Editing a nanobody against a Sphingomonas YozE family protein

The surface that this nanobody covered on its target, a YozE family protein from Sphingomonas, was built from helices and their adjoining loops. It mixed hydrophobic side chains with charged ones and with exposed backbone. All structures and effects described here were predicted by computation and judged at the interface, not measured.

Target sequence: MYPSAPAIAQPVTDSLPTFYAEEPAIHRQPFGGWLVKQVTHRSEWIANLAKAAKADPGFPKAGDPEEVRKYLSGRGADGDVFEAIDDAEREWERL

Starting nanobody: QVQLQESGGGLVQTGGSLRLSCKASGRTFSNLVMAWSRQAPGKQREFVASIFLFGGITYYSGSVKGRFTVSRDNAKETVYLQMNDLKPEDSAVYYCAAGETGGDAEDIDSYEYWGRGTQVTVSS

Numbering runs sequentially along each chain, not by an antibody scheme. At the start, CDR2 supplied most of the contacts. Nanobody F52 lay against target A52 and A55, nanobody F54 against target W45, N48, L49 and D80, and nanobody I57 against target L72, R75, A77 and V81. In the framework, R72 formed a salt bridge with target D78. Every edit was made to the nanobody, and each variant was built on the running best and compared with it.

Variant 1. N31E+I57V changed a CDR1 asparagine that grazed target E44 and N48, and the CDR2 isoleucine resting on target L72, R75, A77 and V81. Predicted binding was sharply reduced, and the nanobody could not be placed with confidence. Valine may have filled the site less well, or glutamate may have been repelled by target E44; the pair did not separate these possibilities.

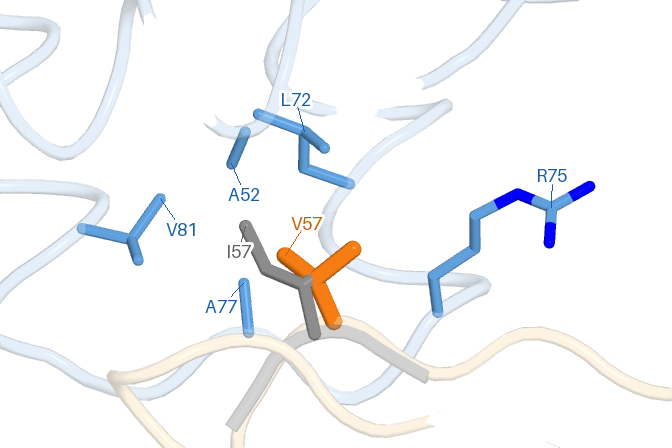
I57V laid onto the earlier pose near target A52, L72, R75, A77 and V81, with the old side chain gray, the new one orange and target residues blue. Each close-up shows one of several predicted models, with close polar atoms joined by dashes; only those that persist from model to model count as bonds in the text.

Variant 2. T58S removed a methyl group from a CDR2 residue that hydrogen-bonded with target R75, including backbone to backbone. The predicted effect was positive. Serine kept the backbone pairing, and nanobody S30 gained a hydrogen bond to target E44, although the contacts did not make the cause of the gain clear. This variant became the running best.

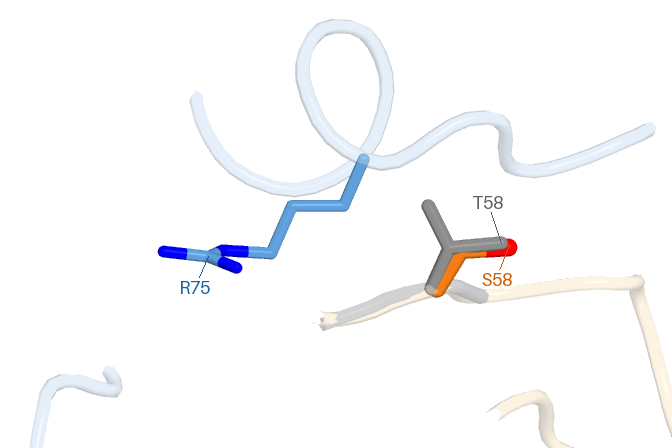
T58S beside target R75.

Variant 3. F54T+Y59Q replaced two CDR2 aromatics. F54 covered target W45, N48, L49, D80 and now V81, while Y59 lay against target D56 and R75 and hydrogen-bonded to D56. The pair was expected to hurt binding badly. Threonine reached only target W45, and glutamine touched target D56 without the hydrogen bond. Lost packing at either position could have been responsible.

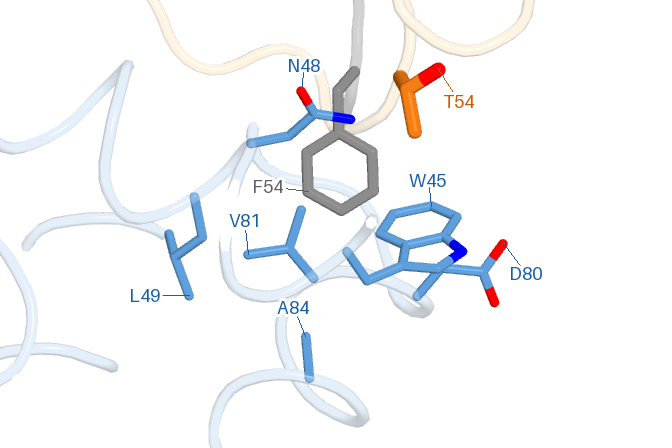
F54T with target W45, N48, L49, D80, V81 and A84.

Variant 4. N31L put leucine in place of the CDR1 asparagine, which brushed target N48 and K51. Predicted binding fell steeply. Leucine made no lasting contact, nanobody L32 settled against target K51, and the bond from nanobody S30 to target E44 disappeared. A hydrophobic residue may have disturbed the loop at this polar edge, though so few changes hardly explained so large a loss.

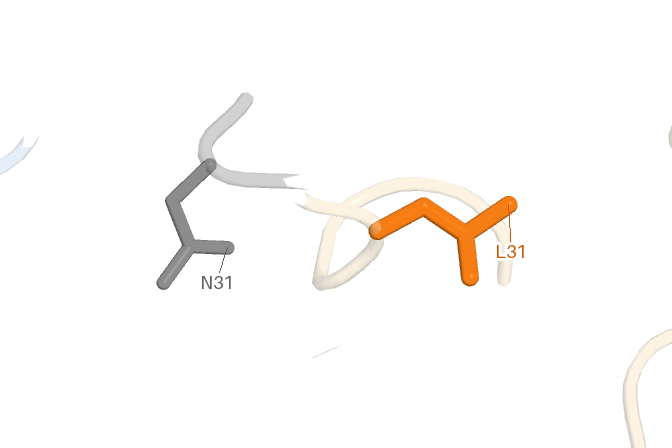
N31L, with the old nanobody laid onto the new pose and no target residue close enough to draw.

Variant 5. G55Y added a large ring to the CDR2 glycine whose backbone hydrogen-bonded with that of target D78. The predicted effect was strongly negative, and no reliable pose emerged. Glycine permits close approach and backbone angles that other residues resist, so tyrosine probably crowded the site or distorted the turn.

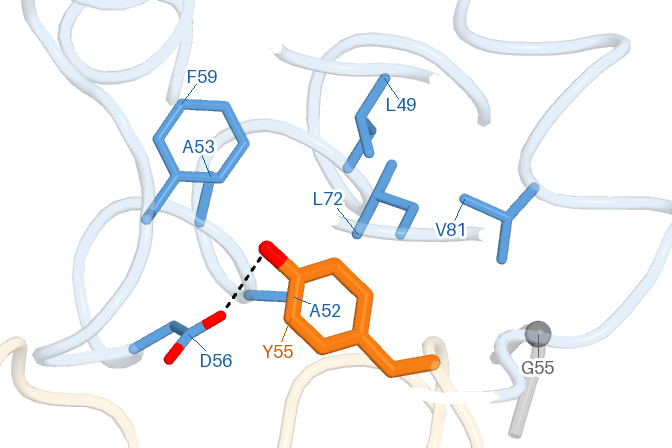
G55Y with target L49, A52, A53, D56, F59, L72 and V81.

Variant 6. F54I+G102D exchanged the ring covering target W45, N48, L49, D80 and V81 for a branched chain, and put an acid at a CDR3 position with no regular contact. Predicted binding was greatly reduced. Isoleucine retained only target W45, and the aspartate found no partner. Nanobody Y59 also shifted its hydrogen bond from target D56 to the backbone of target A52. Hydrophobicity without the ring's shape seemed insufficient, although G102D may have contributed.

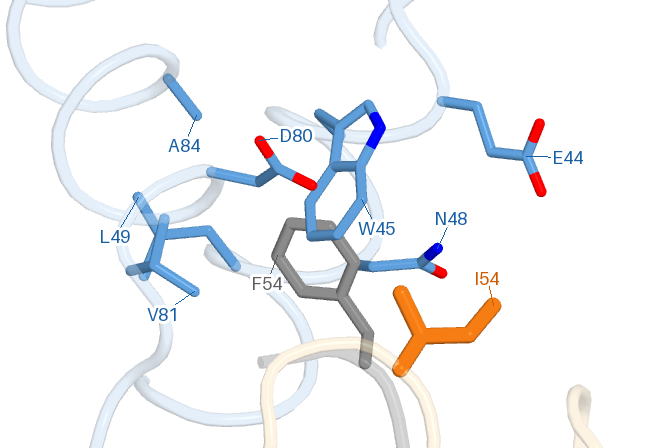
F54I with target E44, W45, N48, L49, D80, V81 and A84.

Variant 7. F54Q changed only the phenylalanine spanning target W45, N48, L49, D80 and V81. It was expected to hurt binding severely. Glutamine touched target W45 and N48 and hydrogen-bonded to N48, but left the rest of the patch. This single edit showed that position 54 mattered in its own right, and suggested that a new hydrogen bond could not repay the loss of broad nonpolar packing.

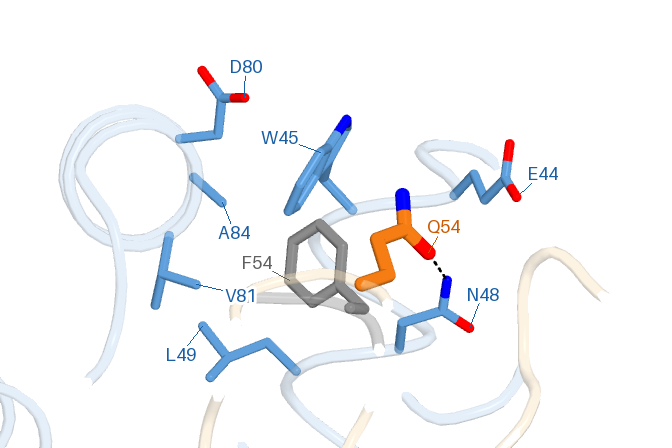
F54Q with target E44, W45, N48, L49, D80, V81 and A84.

Variant 8. F29S+V33I altered two CDR1 residues, neither in steady contact with the target. Predicted binding improved. The new residues also stayed off the target, and nanobody F52 lost its contact with target A55, so the contacts offered no explanation. An indirect effect on loop shape was possible. Both edits entered the running best.

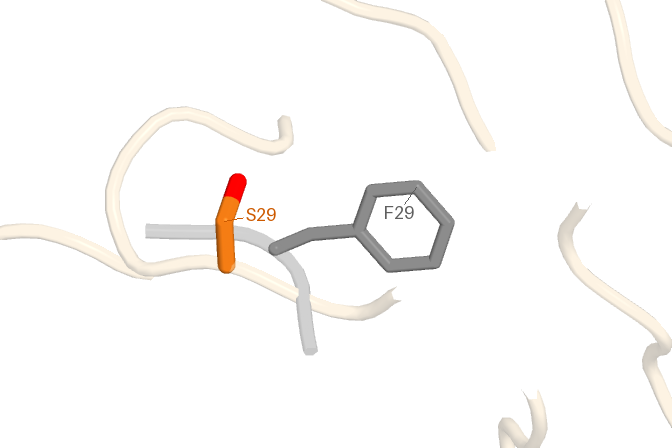
F29S, with no target residue close enough to draw.

Variant 9. L53I+G56W changed a CDR2 leucine with no stable contact and a glycine that skimmed target R75 and G76. The predicted effect was negative. Tryptophan packed against target L49, A52, A53, F59, L72, R75 and A77 and hydrogen-bonded to target D56, while isoleucine reached target N48. However, the pose shifted: nanobody G55 lost its bond to target D78, nanobody F54 left target N48, and nanobody I57 left target L72. The new contacts apparently came at the expense of a better fit.

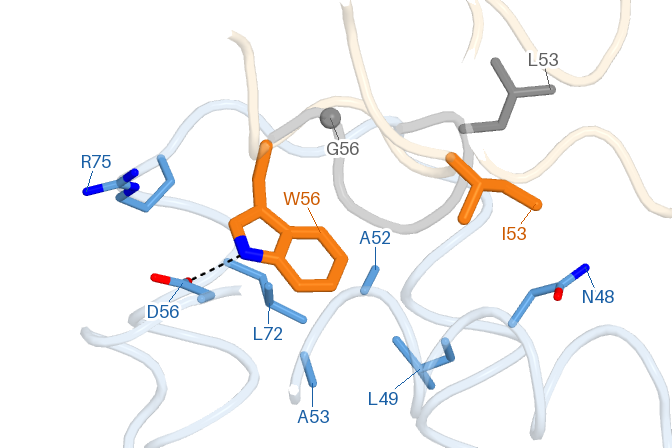
G56W and L53I near target N48, L49, A52, A53, D56, L72 and R75, with the old nanobody laid onto the new pose.

Variant 10. S58R+G103T replaced the CDR2 serine hydrogen-bonded with target R75 and a CDR3 glycine that lightly touched target A55. Together they were expected to help binding. Arginine kept the backbone pairing with target R75 and hydrogen-bonded to the backbone of target G76, while threonine still only grazed target A55. Nanobody L32 gained contact with target K51, and nanobody F52 regained target A55. The longer reach at position 58 may have helped, but neither edit was tested alone. Both joined the running best.

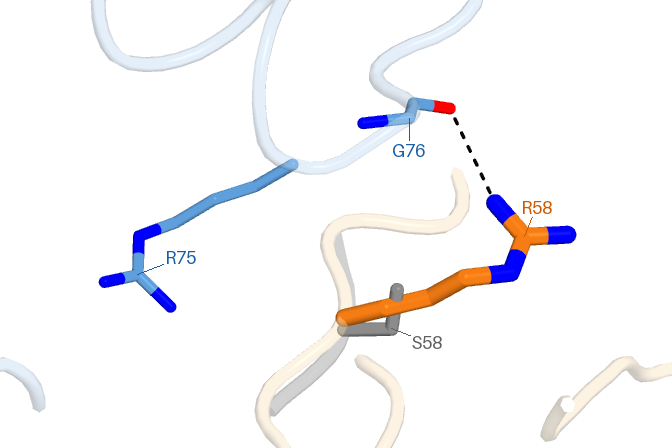
S58R with target R75 and G76.

Variant 11. Y59K substituted a flexible, positive side chain for the tyrosine that lay against target D56 and R75 and hydrogen-bonded to D56. Predicted binding dropped sharply, leaving no trustworthy pose. Lysine could in principle pair with target D56, but it lacked a flat packing face and probably brought its charge too near target R75.

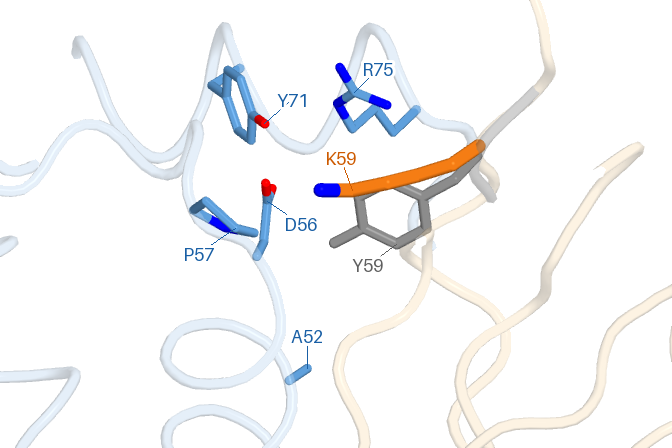
Y59K laid onto the earlier pose near target A52, D56, P57, Y71 and R75.

Variant 12. F54L+E106W changed the phenylalanine on target W45, N48, L49, D80 and V81, along with a CDR3 glutamate in marginal contact with target R75. Predicted binding was reduced. Leucine held only target W45 and N48, tryptophan hydrogen-bonded to target D56, and nanobody I57 lost target V81. Incomplete coverage of the patch was again a likely cause. The loss was milder than in the other position 54 variants, which could have reflected either edit.

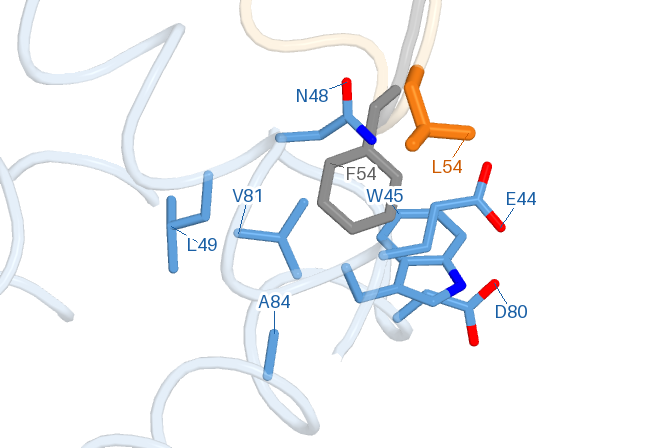
F54L with target E44, W45, N48, L49, D80, V81 and A84.

Variant 13. R58K+E106K swapped the arginine bonded to target R75 and G76 for another long, positive residue, and reversed the charge of the glutamate grazing target R75. Predicted binding was essentially unchanged. K58 preserved the backbone pairing with target R75 and the bond to target G76, while K106 had no consistent partner. Lysine thus seemed able to stand in for arginine, unless the edits offset each other. The running best was retained.

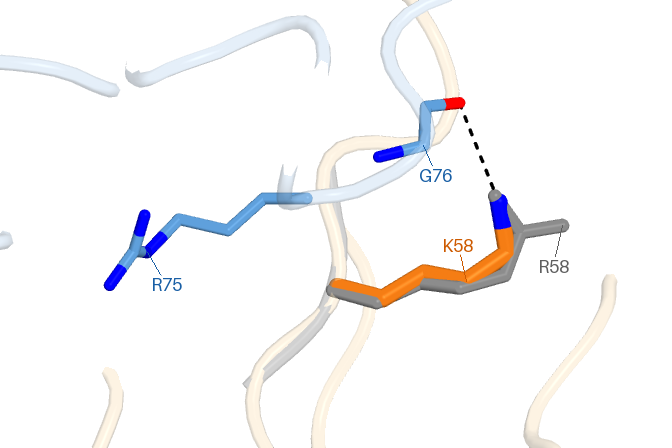
R58K with target R75 and G76.

Variant 14. Y59R placed arginine where tyrosine packed against target D56 and R75 and hydrogen-bonded to D56. The predicted effect was large and negative. Arginine formed a salt bridge with target D56 and a hydrogen bond to target Y71, but sat close to the positive target R75. As with lysine, repulsion and the loss of ring packing probably outweighed any attraction to the aspartate.

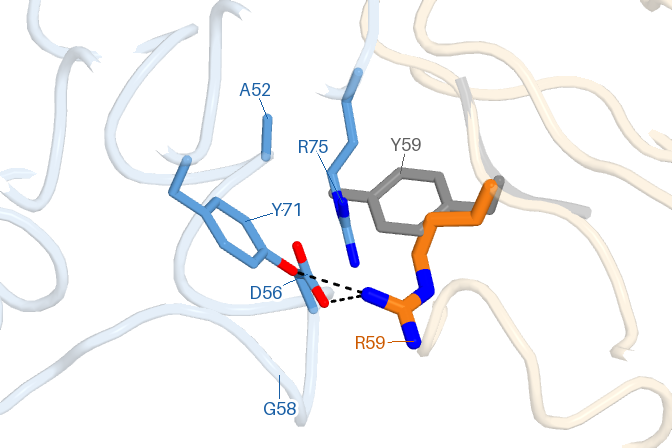
Y59R with target A52, D56, G58, Y71 and R75.

Variant 15. Y59W enlarged the aromatic residue that engaged target D56 and R75. It was expected to make little difference to binding. Tryptophan reproduced both the packing and the hydrogen bond to target D56, though some contacts shifted elsewhere. Set beside lysine and arginine, it suggested that the site suited a neutral ring able to donate a hydrogen bond. The running best kept its tyrosine.

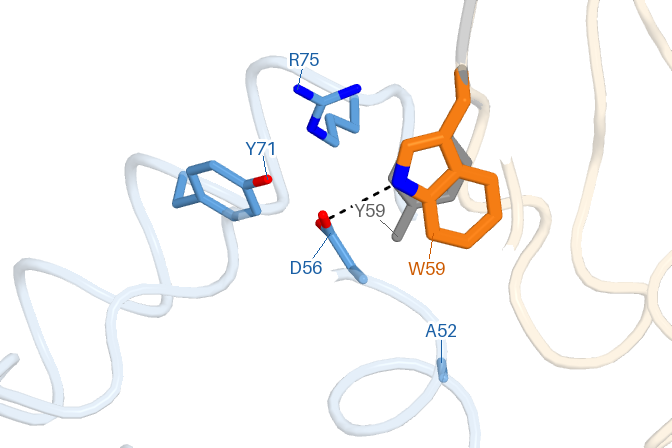
Y59W with target A52, D56, Y71 and R75.

Variant 16. R58T+T103G restored the starting residues in place of the arginine bonded to target R75 and G76 and the threonine brushing target A55. The reversal was expected to hurt binding. T58 bonded with target R75 but not G76, and G103 touched target A55 only faintly. Nanobody T101 replaced L32 against target K51. The result was consistent with a benefit from reaching target G76, although both positions had again changed together.

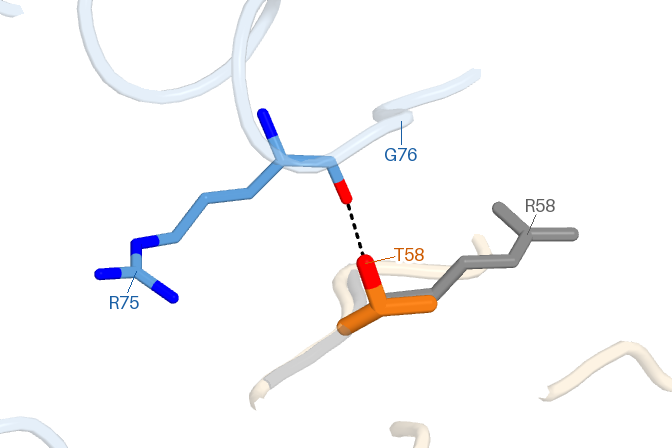
R58T with target R75 and G76.

Variant 17. G55A+R58T added a methyl group to the glycine paired with the backbone of target D78, and shortened the arginine bonded to target R75 and G76. Predicted binding was much reduced. Alanine kept the bond to target D78, but threonine missed target G76, and nanobody F54 lost target D80 and V81. Even a methyl group may have displaced the neighboring ring, though R58T could have shared the blame.

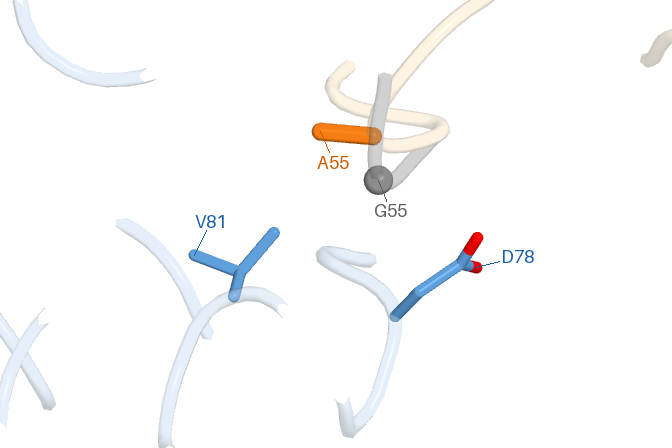
G55A with target D78 and V81.

The best design overall was variant 10, which carried F29S+V33I+S58R+G103T relative to the start. Its interface was modelled with confidence, and its predicted binding was greatly improved over that of the starting nanobody.

Final nanobody: QVQLQESGGGLVQTGGSLRLSCKASGRTSSNLIMAWSRQAPGKQREFVASIFLFGGIRYYSGSVKGRFTVSRDNAKETVYLQMNDLKPEDSAVYYCAAGETGTDAEDIDSYEYWGRGTQVTVSS

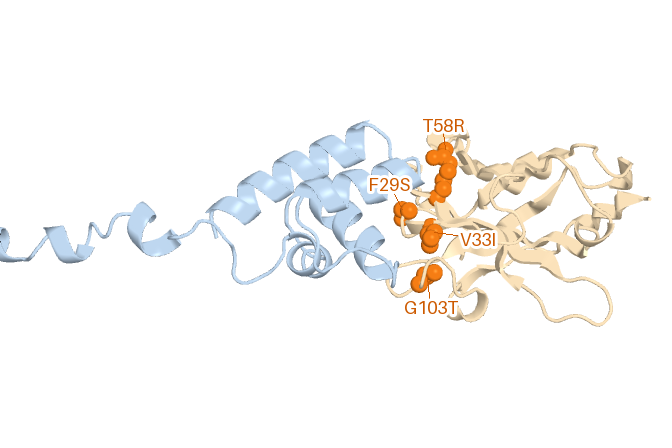
The final complex, with the target pale blue, the nanobody pale orange and side chains that differ from the start as orange spheres.

For this target, the predictions favored an interface carried by CDR2. They preferred phenylalanine at nanobody position 54, covering the helical patch around target W45, L49 and V81, and glycine at 55, against the backbone of target D78. Position 59 suited tyrosine or tryptophan, packing against target D56 and R75 and hydrogen-bonding to D56. Position 58 paired with the backbone of target R75 and did well with arginine or lysine reaching target G76.

Nanobody I57 supplied hydrophobic packing on target L72 and V81, though it was never edited alone. Further support, not probed by edits at those positions, came from nanobody L32 on target K51, nanobody F52 on target A52 and A55, nanobody A105 against the backbone of target A55, and the salt bridge from nanobody R72 to target D78.

The predictions argued against smaller or polar residues at nanobody position 54, positive charge at 59 and leucine at 31. Variants with a side chain at 55, tryptophan at 56 or glutamate at 31 also fared poorly. An added hydrogen bond, salt bridge or large side chain was not favored when it came at the cost of the existing CDR2 fit.